# Changing an antibody Fv against a Paenibacillus WGR domain-containing protein

The target was a WGR domain-containing protein from Paenibacillus, possibly just one domain of it.

Target sequence: MMTIRHSIACDGSDVLVRETGLRSFEVSIQARINPLGKGNVLETFAGLEEAVAAAEHFCKLHAAAKEQGYHLEEGYFVKVDKPKHHVGRLLQERKSPDDLAALLLAQI

Starting Fv: VH: QVQLQQPGAELVKPGASVKLSCKASGYDLSVLTIHWVKQRPGRGLEWIGRIWPVIAYVAYNEKFKSKATLQVDKPSSTAYMQLSSLTSEDSAVYYCARGDLRRPSAFDYWGQGTTLTVSS VL: QAVVTQESALTTSPGETVTLTCRSSTGAVTEDHYANWVQEKPDHLFTGLIGGTSNRVPGVPARFSGSLIGDKAALTITGGQTEDEAIYFCALRYNDQYVFGGGTKLTVL

Predicted structure:
Amino acid sequence: MMTIRHSIACDGSDVLVRETGLRSFEVSIQARINPLGKGNVLETFAGLEEAVAAAEHFCKLHAAAKEQGYHLEEGYFVKVDKPKHHVGRLLQERKSPDDLAALLLAQI
Amino acid sequence: QVQLQQPGAELVKPGASVKLSCKASGYDLSVLTIHWVKQRPGRGLEWIGRIWPVIAYVAYNEKFKSKATLQVDKPSSTAYMQLSSLTSEDSAVYYCARGDLRRPSAFDYWGQGTTLTVSS
Amino acid sequence: QAVVTQESALTTSPGETVTLTCRSSTGAVTEDHYANWVQEKPDHLFTGLIGGTSNRVPGVPARFSGSLIGDKAALTITGGQTEDEAIYFCALRYNDQYVFGGGTKLTVL
């Protein structure tokens, strides 16, 4: 059974860090109103500390994207008539909330 | 038209804490950032940190991480910087400046600065 | 830690064009450094001029322009005026942090 190592409340959802194997830590998001759902995996990391940092970072990225009218859909930040942005890649790149906001604002 | 209002002076005792204010005015707070800058004679300008108020995201100069805490009160459009464990090295003029994530920019409009004197 | 370097002082005359530069110790200055230019006049009067390398702050006179020249950020004052006598600071962004240069004192004779 996979072990939950960290959990963060994030705008009506929980962001979870699950240990899924040797040096394998999943960051996922799960809606609190659907606890039977498996949730969506955002990205996998080799270290616990790295995964916890990514989970906390995701909450800031999500807030930045939401402020610009984006919503989370299947591991992407999405807005009508705009390019999609893969969340796992943003987390691996350590994209700052400021840089994400600038990127989203530059897209007409 | 854009204004950042800061008190002119603060006098505090060594070892105390102080909370410096910066009241911003404007009409697109979603992209506004507030930066804090320290100026001492002969020492140039030092960037302390910035806050993106709408999501309360803060970045600090590593030198100031244990000294400064940035906060915002959204209803009053007032940014705060708390400086802890004050010493004479903290005596300086402290500015707030407004940036814009769209440009992008950090220092478009400046407050008049607050002169902090840490009494000995 | 990155060091941002500017000319200590420059002298120009009214009507002349002068260019101030801003160098990074880490290598070439790029658009991702979001160069900002700030003017300081007497009595600690700070005014933003340029952000994001070339984007003039609204209300700033058109004689002020920002660019990248070679490996440096540059502030060009085209047709300088006596009121342009001031100290000019640049700031460069590194990973969500900003570093100021030491400032350039511009004298207009």

The site covered a helical stretch from Lys60 to Gln68, loop residues Arg94 and Ser96, and a helical stretch from Pro97 to Leu105. Below, antibody residues carry VH or VL, and untagged residues are the target's. Numbering is sequential along each chain. All structures were modelled, and every verdict came from a computed assessment of the interface, with no affinity measured. Each mutant was compared with the incumbent, the best design so far.

## VH L101G and VL Y34N

Together, VH L101G and VL Y34N were predicted to weaken binding. VH Leu101 in CDR-H3 had rested against Asp98, while VL Tyr34 in CDR-L1 only grazed Asp99 and Ala102. The mutant could not be placed reliably. Lost leucine packing was a plausible cause, but neither change was isolated.

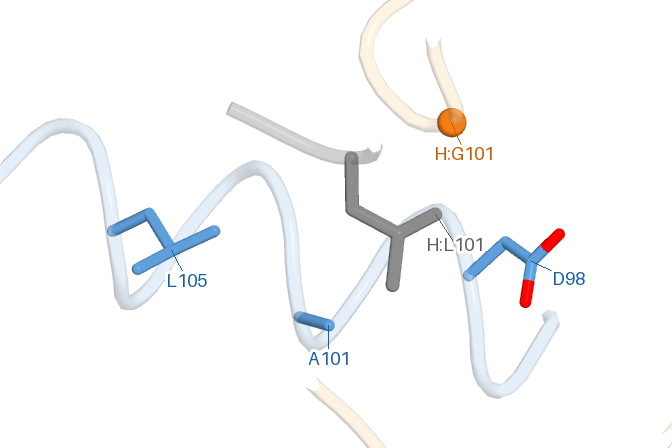
VH L101G is shown near target Asp98, Ala101 and Leu105, with the old side chain gray, the new residue orange and target residues blue. Each close-up shows one of several predicted models, with close polar atoms joined by dashes; some don't hold up in repeat predictions, and the text doesn't count them.

## VL R93N

VL R93N, in CDR-L3, was expected to hurt. The arginine had formed a salt bridge with target Asp99, which a shorter, neutral asparagine could not reproduce. No dependable binding mode emerged.

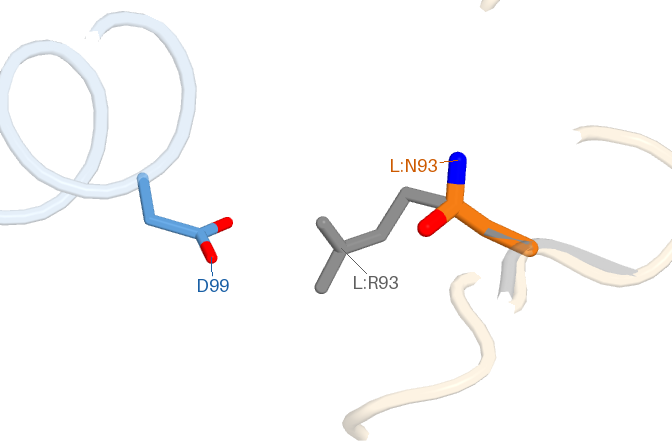
VL R93N is overlaid on the earlier pose beside target Asp99.

## VH Y57F

Predicted binding stayed about the same with VH Y57F, and the incumbent remained. This CDR-H2 tyrosine had lain against Lys60 and Pro97. Phenylalanine kept the ring, suggesting that the hydroxyl mattered little, although the mutant's placement was uncertain.

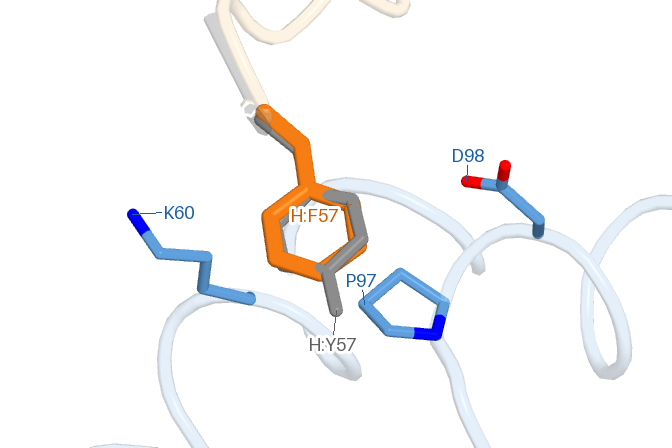
VH Y57F is shown with target Lys60, Pro97 and Asp98.

## VL R93A

The VL R93A mutant was predicted to bind worse. Like asparagine, alanine removed the positive charge facing Asp99 and left the complex poorly defined, again pointing to the salt bridge.

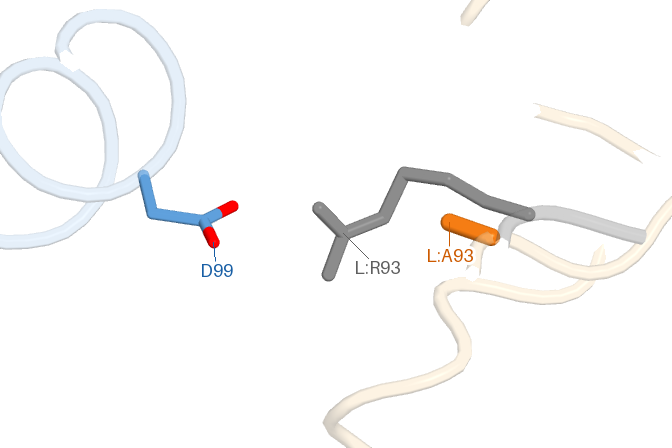
VL R93A is shown beside target Asp99.

## VL D96Q

With VL D96Q, predicted binding was far stronger, and this mutant became the incumbent. The CDR-L3 aspartate had only brushed target Ser96. Glutamine packed against that serine and hydrogen-bonded to both it and Asp99, although VH Arg102 lost its contact with Leu105. The longer, neutral amide probably helped by supplying a hydrogen-bond donor while removing a negative charge near an acidic patch.

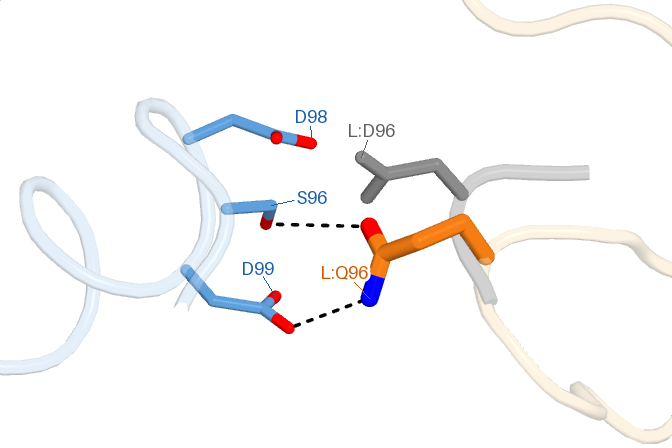
VL D96Q is shown with target Ser96, Asp98 and Asp99.

## VH W52Y

VH W52Y, in CDR-H2, was predicted to stabilize the complex and was carried forward. Tryptophan had covered Ala64, Pro97, Asp98 and Ala101. Tyrosine kept all but Ala64 and added a hydrogen bond to Gln68.

Nearby, VH Ser30 gained a backbone hydrogen bond to Gln68 and VH Ile55 picked up Ala64. In exchange, VH Tyr57 lost a contact with Asp98 and VL Gln96 its bond to Asp99. The smaller ring may have let the loops settle better against the helix.

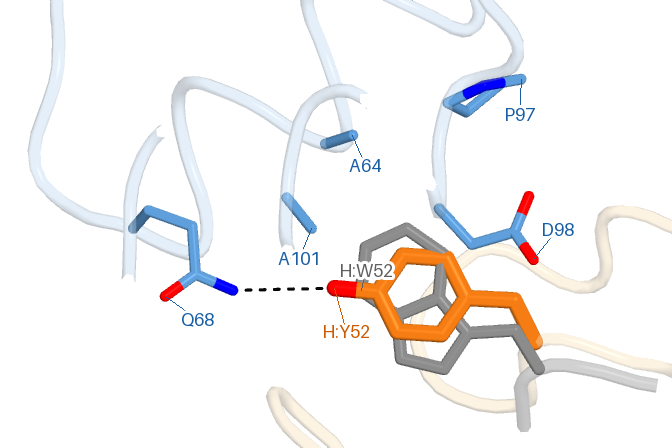
VH W52Y is shown with target Ala64, Gln68, Pro97, Asp98 and Ala101.

## VH R50H

VH R50H was predicted to be very harmful. The CDR-H2 arginine had formed a salt bridge with Asp98, whereas histidine made no lasting contact, probably being too short and mostly uncharged. The Fv also shifted, separating VH Tyr52 from Pro97 and VH Tyr57 from Lys60.

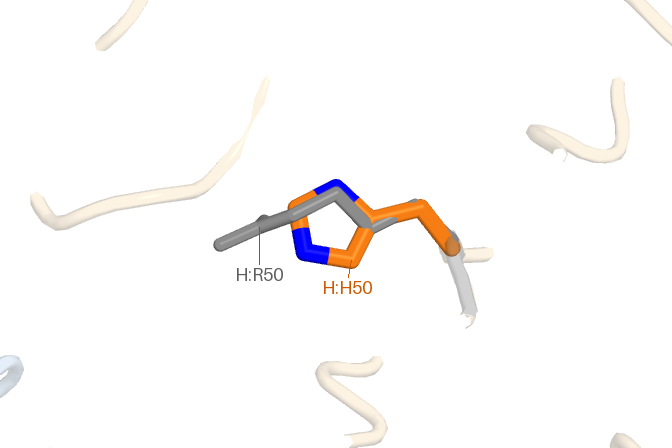
VH R50H is shown with the old binder overlaid on the new pose and no target residue near enough to draw.

## VH I55V

VH I55V was predicted to be harmless but offered no gain, so it was left behind. Isoleucine had touched Ala63, Ala64 and Pro97. Valine traded Ala64 for packing and a backbone hydrogen bond with Lys60. VH Ser30 gained contact with Glu67, while VH Tyr52 lost its bond to Gln68 and VH Tyr57 its contact with Lys60. These exchanges apparently balanced.

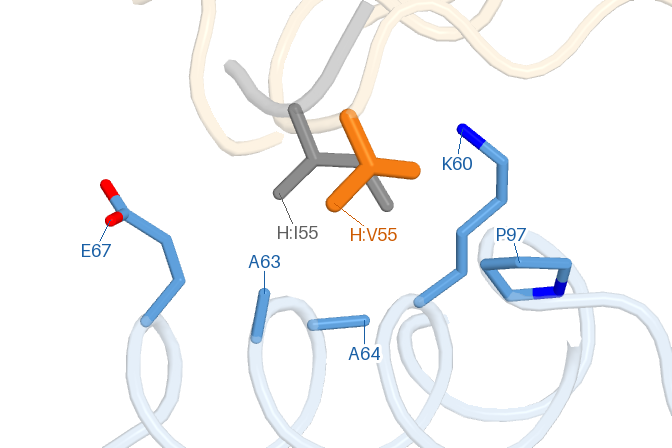
VH I55V is shown with target Lys60, Ala63, Ala64, Glu67 and Pro97.

## VH Y57W and VH V58A

The mutant combining VH Y57W and VH V58A was predicted to bind better and became the incumbent. Tryptophan kept tyrosine's contacts with Lys60, Ser96 and Pro97 and extended to Asp98, while VH Ile55 gained Lys60. Neither valine nor alanine at neighbouring VH position 58 consistently touched the target. The broader ring offered a plausible explanation, but the credit belonged to the pair.

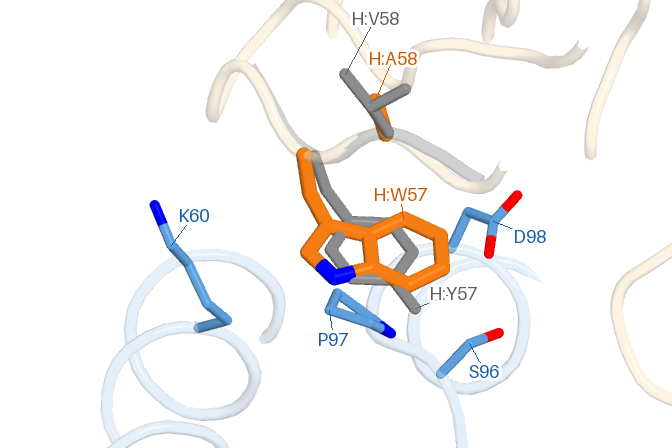
VH Y57W and VH V58A are shown with target Lys60, Ser96, Pro97 and Asp98.

## VH L101Q

Predicted binding was far weaker with VH L101Q. Leucine had packed against Asp98 and Ala102, and the mutant had no trustworthy placement. Glutamine is similar in size but polar, suggesting that this spot needed nonpolar surface as well as bulk.

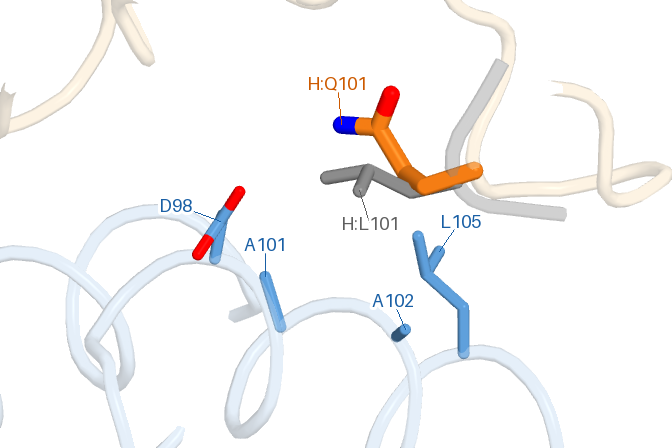
VH L101Q is overlaid on the earlier pose near target Asp98, Ala101, Ala102 and Leu105.

## VH Y52D and VH I55S

Pairing VH Y52D with VH I55S was expected to hurt badly. The tyrosine had bonded to Gln68 and covered Pro97, Asp98 and Ala101, while the isoleucine spanned Lys60, Ala63, Ala64 and Pro97. No convincing complex emerged. Small polar replacements probably gave up that packing, and the new aspartate may have repelled Asp98.

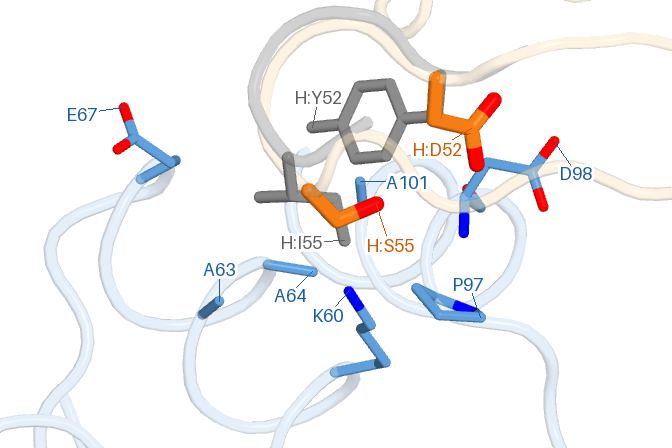
VH Y52D and VH I55S are overlaid on the earlier pose near target residues including Lys60, Ala64, Pro97 and Asp98.

## VH V54A and VH I55V

VH V54A with VH I55V made little difference to predicted binding, and neither was kept. In CDR-H2, VH Ala54 touched Glu67 as valine had. VH Val55 retained Ala63 and Ala64, lost Pro97, and replaced packing against Lys60 with a backbone hydrogen bond. VH Trp57 also lost Lys60. Modest nonpolar trimming seemed tolerable here.

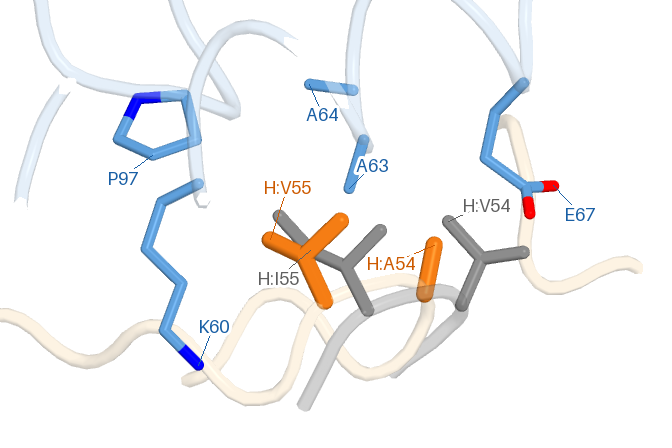
VH V54A and VH I55V are shown with target Lys60, Ala63, Ala64, Glu67 and Pro97.

## VH V54A

Alone, VH V54A was predicted to be neutral, so the incumbent stood. Alanine still reached Glu67, although VH Tyr52 lost contact with Pro97. Valine's extra methyl groups apparently added little.

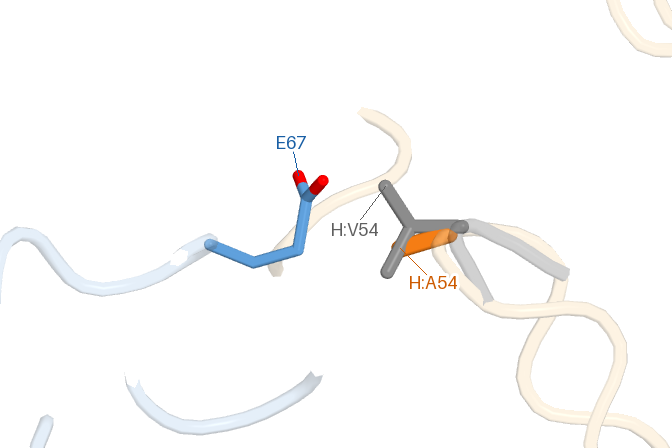
VH V54A is shown beside target Glu67.

## VH I55V alongside VH Trp57 and VH Ala58

On this incumbent, VH I55V again left predicted binding about level and was not adopted. Valine kept Lys60, Ala63 and Pro97, dropped Ala64 and added a backbone hydrogen bond to Lys60. VH Ser30 gained Glu67, and VH Tyr52 again lost its bond to Gln68, suggesting that this bond was replaceable.

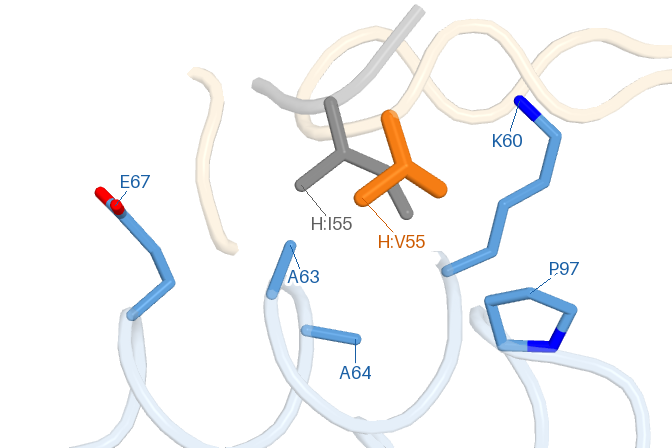
VH I55V is shown among target Lys60, Ala63, Ala64, Glu67 and Pro97.

## VH W57I and VH L101H

VH W57I plus VH L101H was predicted to destabilize the complex severely. Tryptophan had covered Lys60, Ser96, Pro97 and Asp98, and leucine had met Asp98 and Ala102. The mutant's orientation was unresolved. Losing the broad ring, making the leucine site polar, or both could have been responsible.

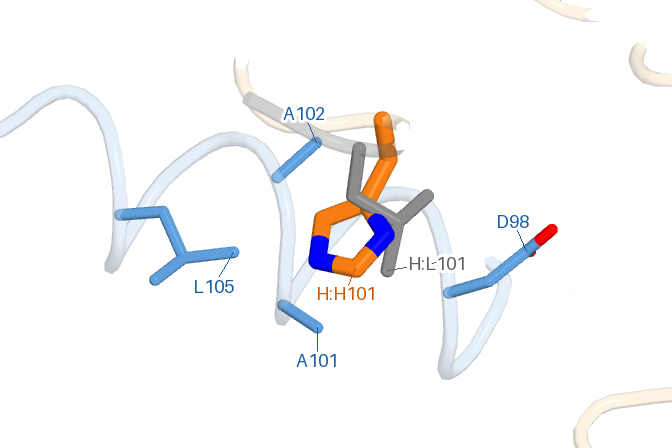
VH L101H is overlaid on the earlier pose near target Asp98, Ala101, Ala102 and Leu105.

## VH S30R and VL R93M

The mutant carrying VH S30R and VL R93M was predicted to bind far worse. VH Ser30 in CDR-H1 had made a backbone hydrogen bond to Gln68, and VL Arg93 had paired with Asp99. The new contacts could not be assigned reliably. Uncharged methionine fitted the earlier losses at VL position 93, though the bulky new VH arginine may have contributed.

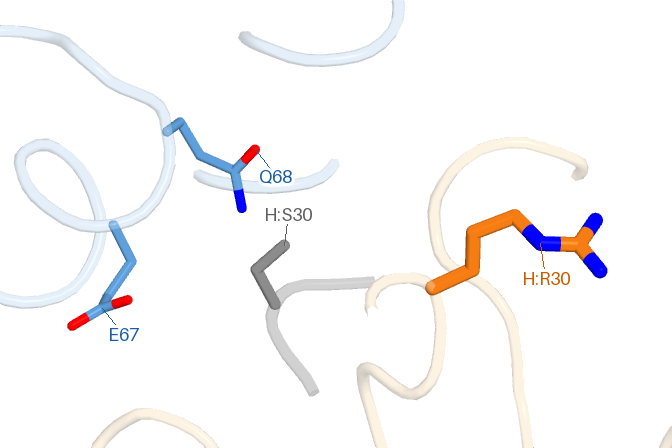
VH S30R is overlaid on the earlier pose near target Glu67 and Gln68.

## VH Y52N

VH Y52N was expected to hurt a great deal. Asparagine touched and hydrogen-bonded to Asp98 but gave up tyrosine's contacts with Gln68, Pro97 and Ala101. VH Ile55 also lost Lys60, and VH Leu101 lost Ala102. A new hydrogen bond apparently could not replace the ring's packing.

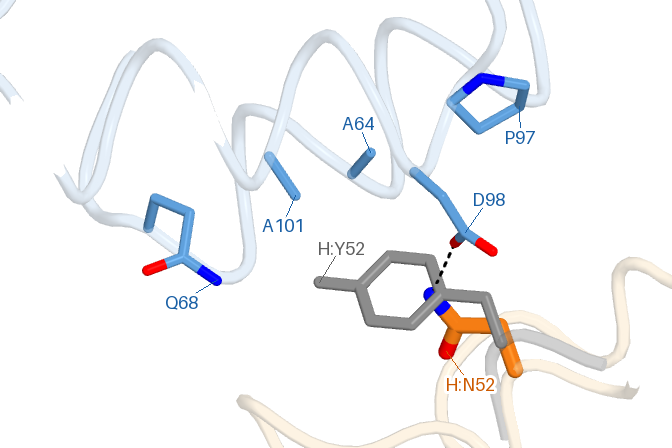
VH Y52N is shown with target Ala64, Gln68, Pro97, Asp98 and Ala101.

## VL D96Q with VH W52Y, Y57W and V58A

The best design overall carried VL D96Q and VH W52Y, Y57W and V58A. Its predicted binding was far stronger than the starting Fv's, and its interface was confidently modelled.

Final Fv: VH: QVQLQQPGAELVKPGASVKLSCKASGYDLSVLTIHWVKQRPGRGLEWIGRIYPVIAWAAYNEKFKSKATLQVDKPSSTAYMQLSSLTSEDSAVYYCARGDLRRPSAFDYWGQGTTLTVSS VL: QAVVTQESALTTSPGETVTLTCRSSTGAVTEDHYANWVQEKPDHLFTGLIGGTSNRVPGVPARFSGSLIGDKAALTITGGQTEDEAIYFCALRYNQQYVFGGGTKLTVL

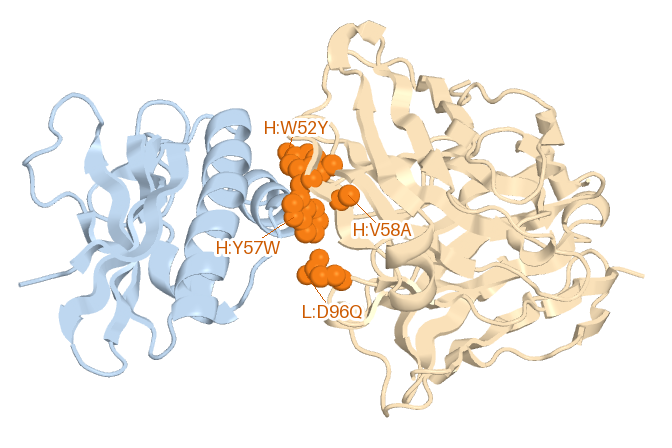
The whole final complex is shown with the target pale blue, the binder pale orange and side chains that differ from the start as orange spheres.

The predictions favored arginines at VH 50 and VL 93, facing target Asp98 and Asp99, and a neutral glutamine at VL 96 beside target Ser96. They also favored aromatic packing around Pro97, with tyrosine at VH 52 and tryptophan at VH 57, the latter tested only alongside VH Ala58. Nonpolar leucine suited VH 101, while VH 54 and VH 55 tolerated somewhat smaller nonpolar side chains. The predictions argued against replacing either arginine, leaving an acid at VL 96, putting small polar residues at VH 52, or making VH 101 polar.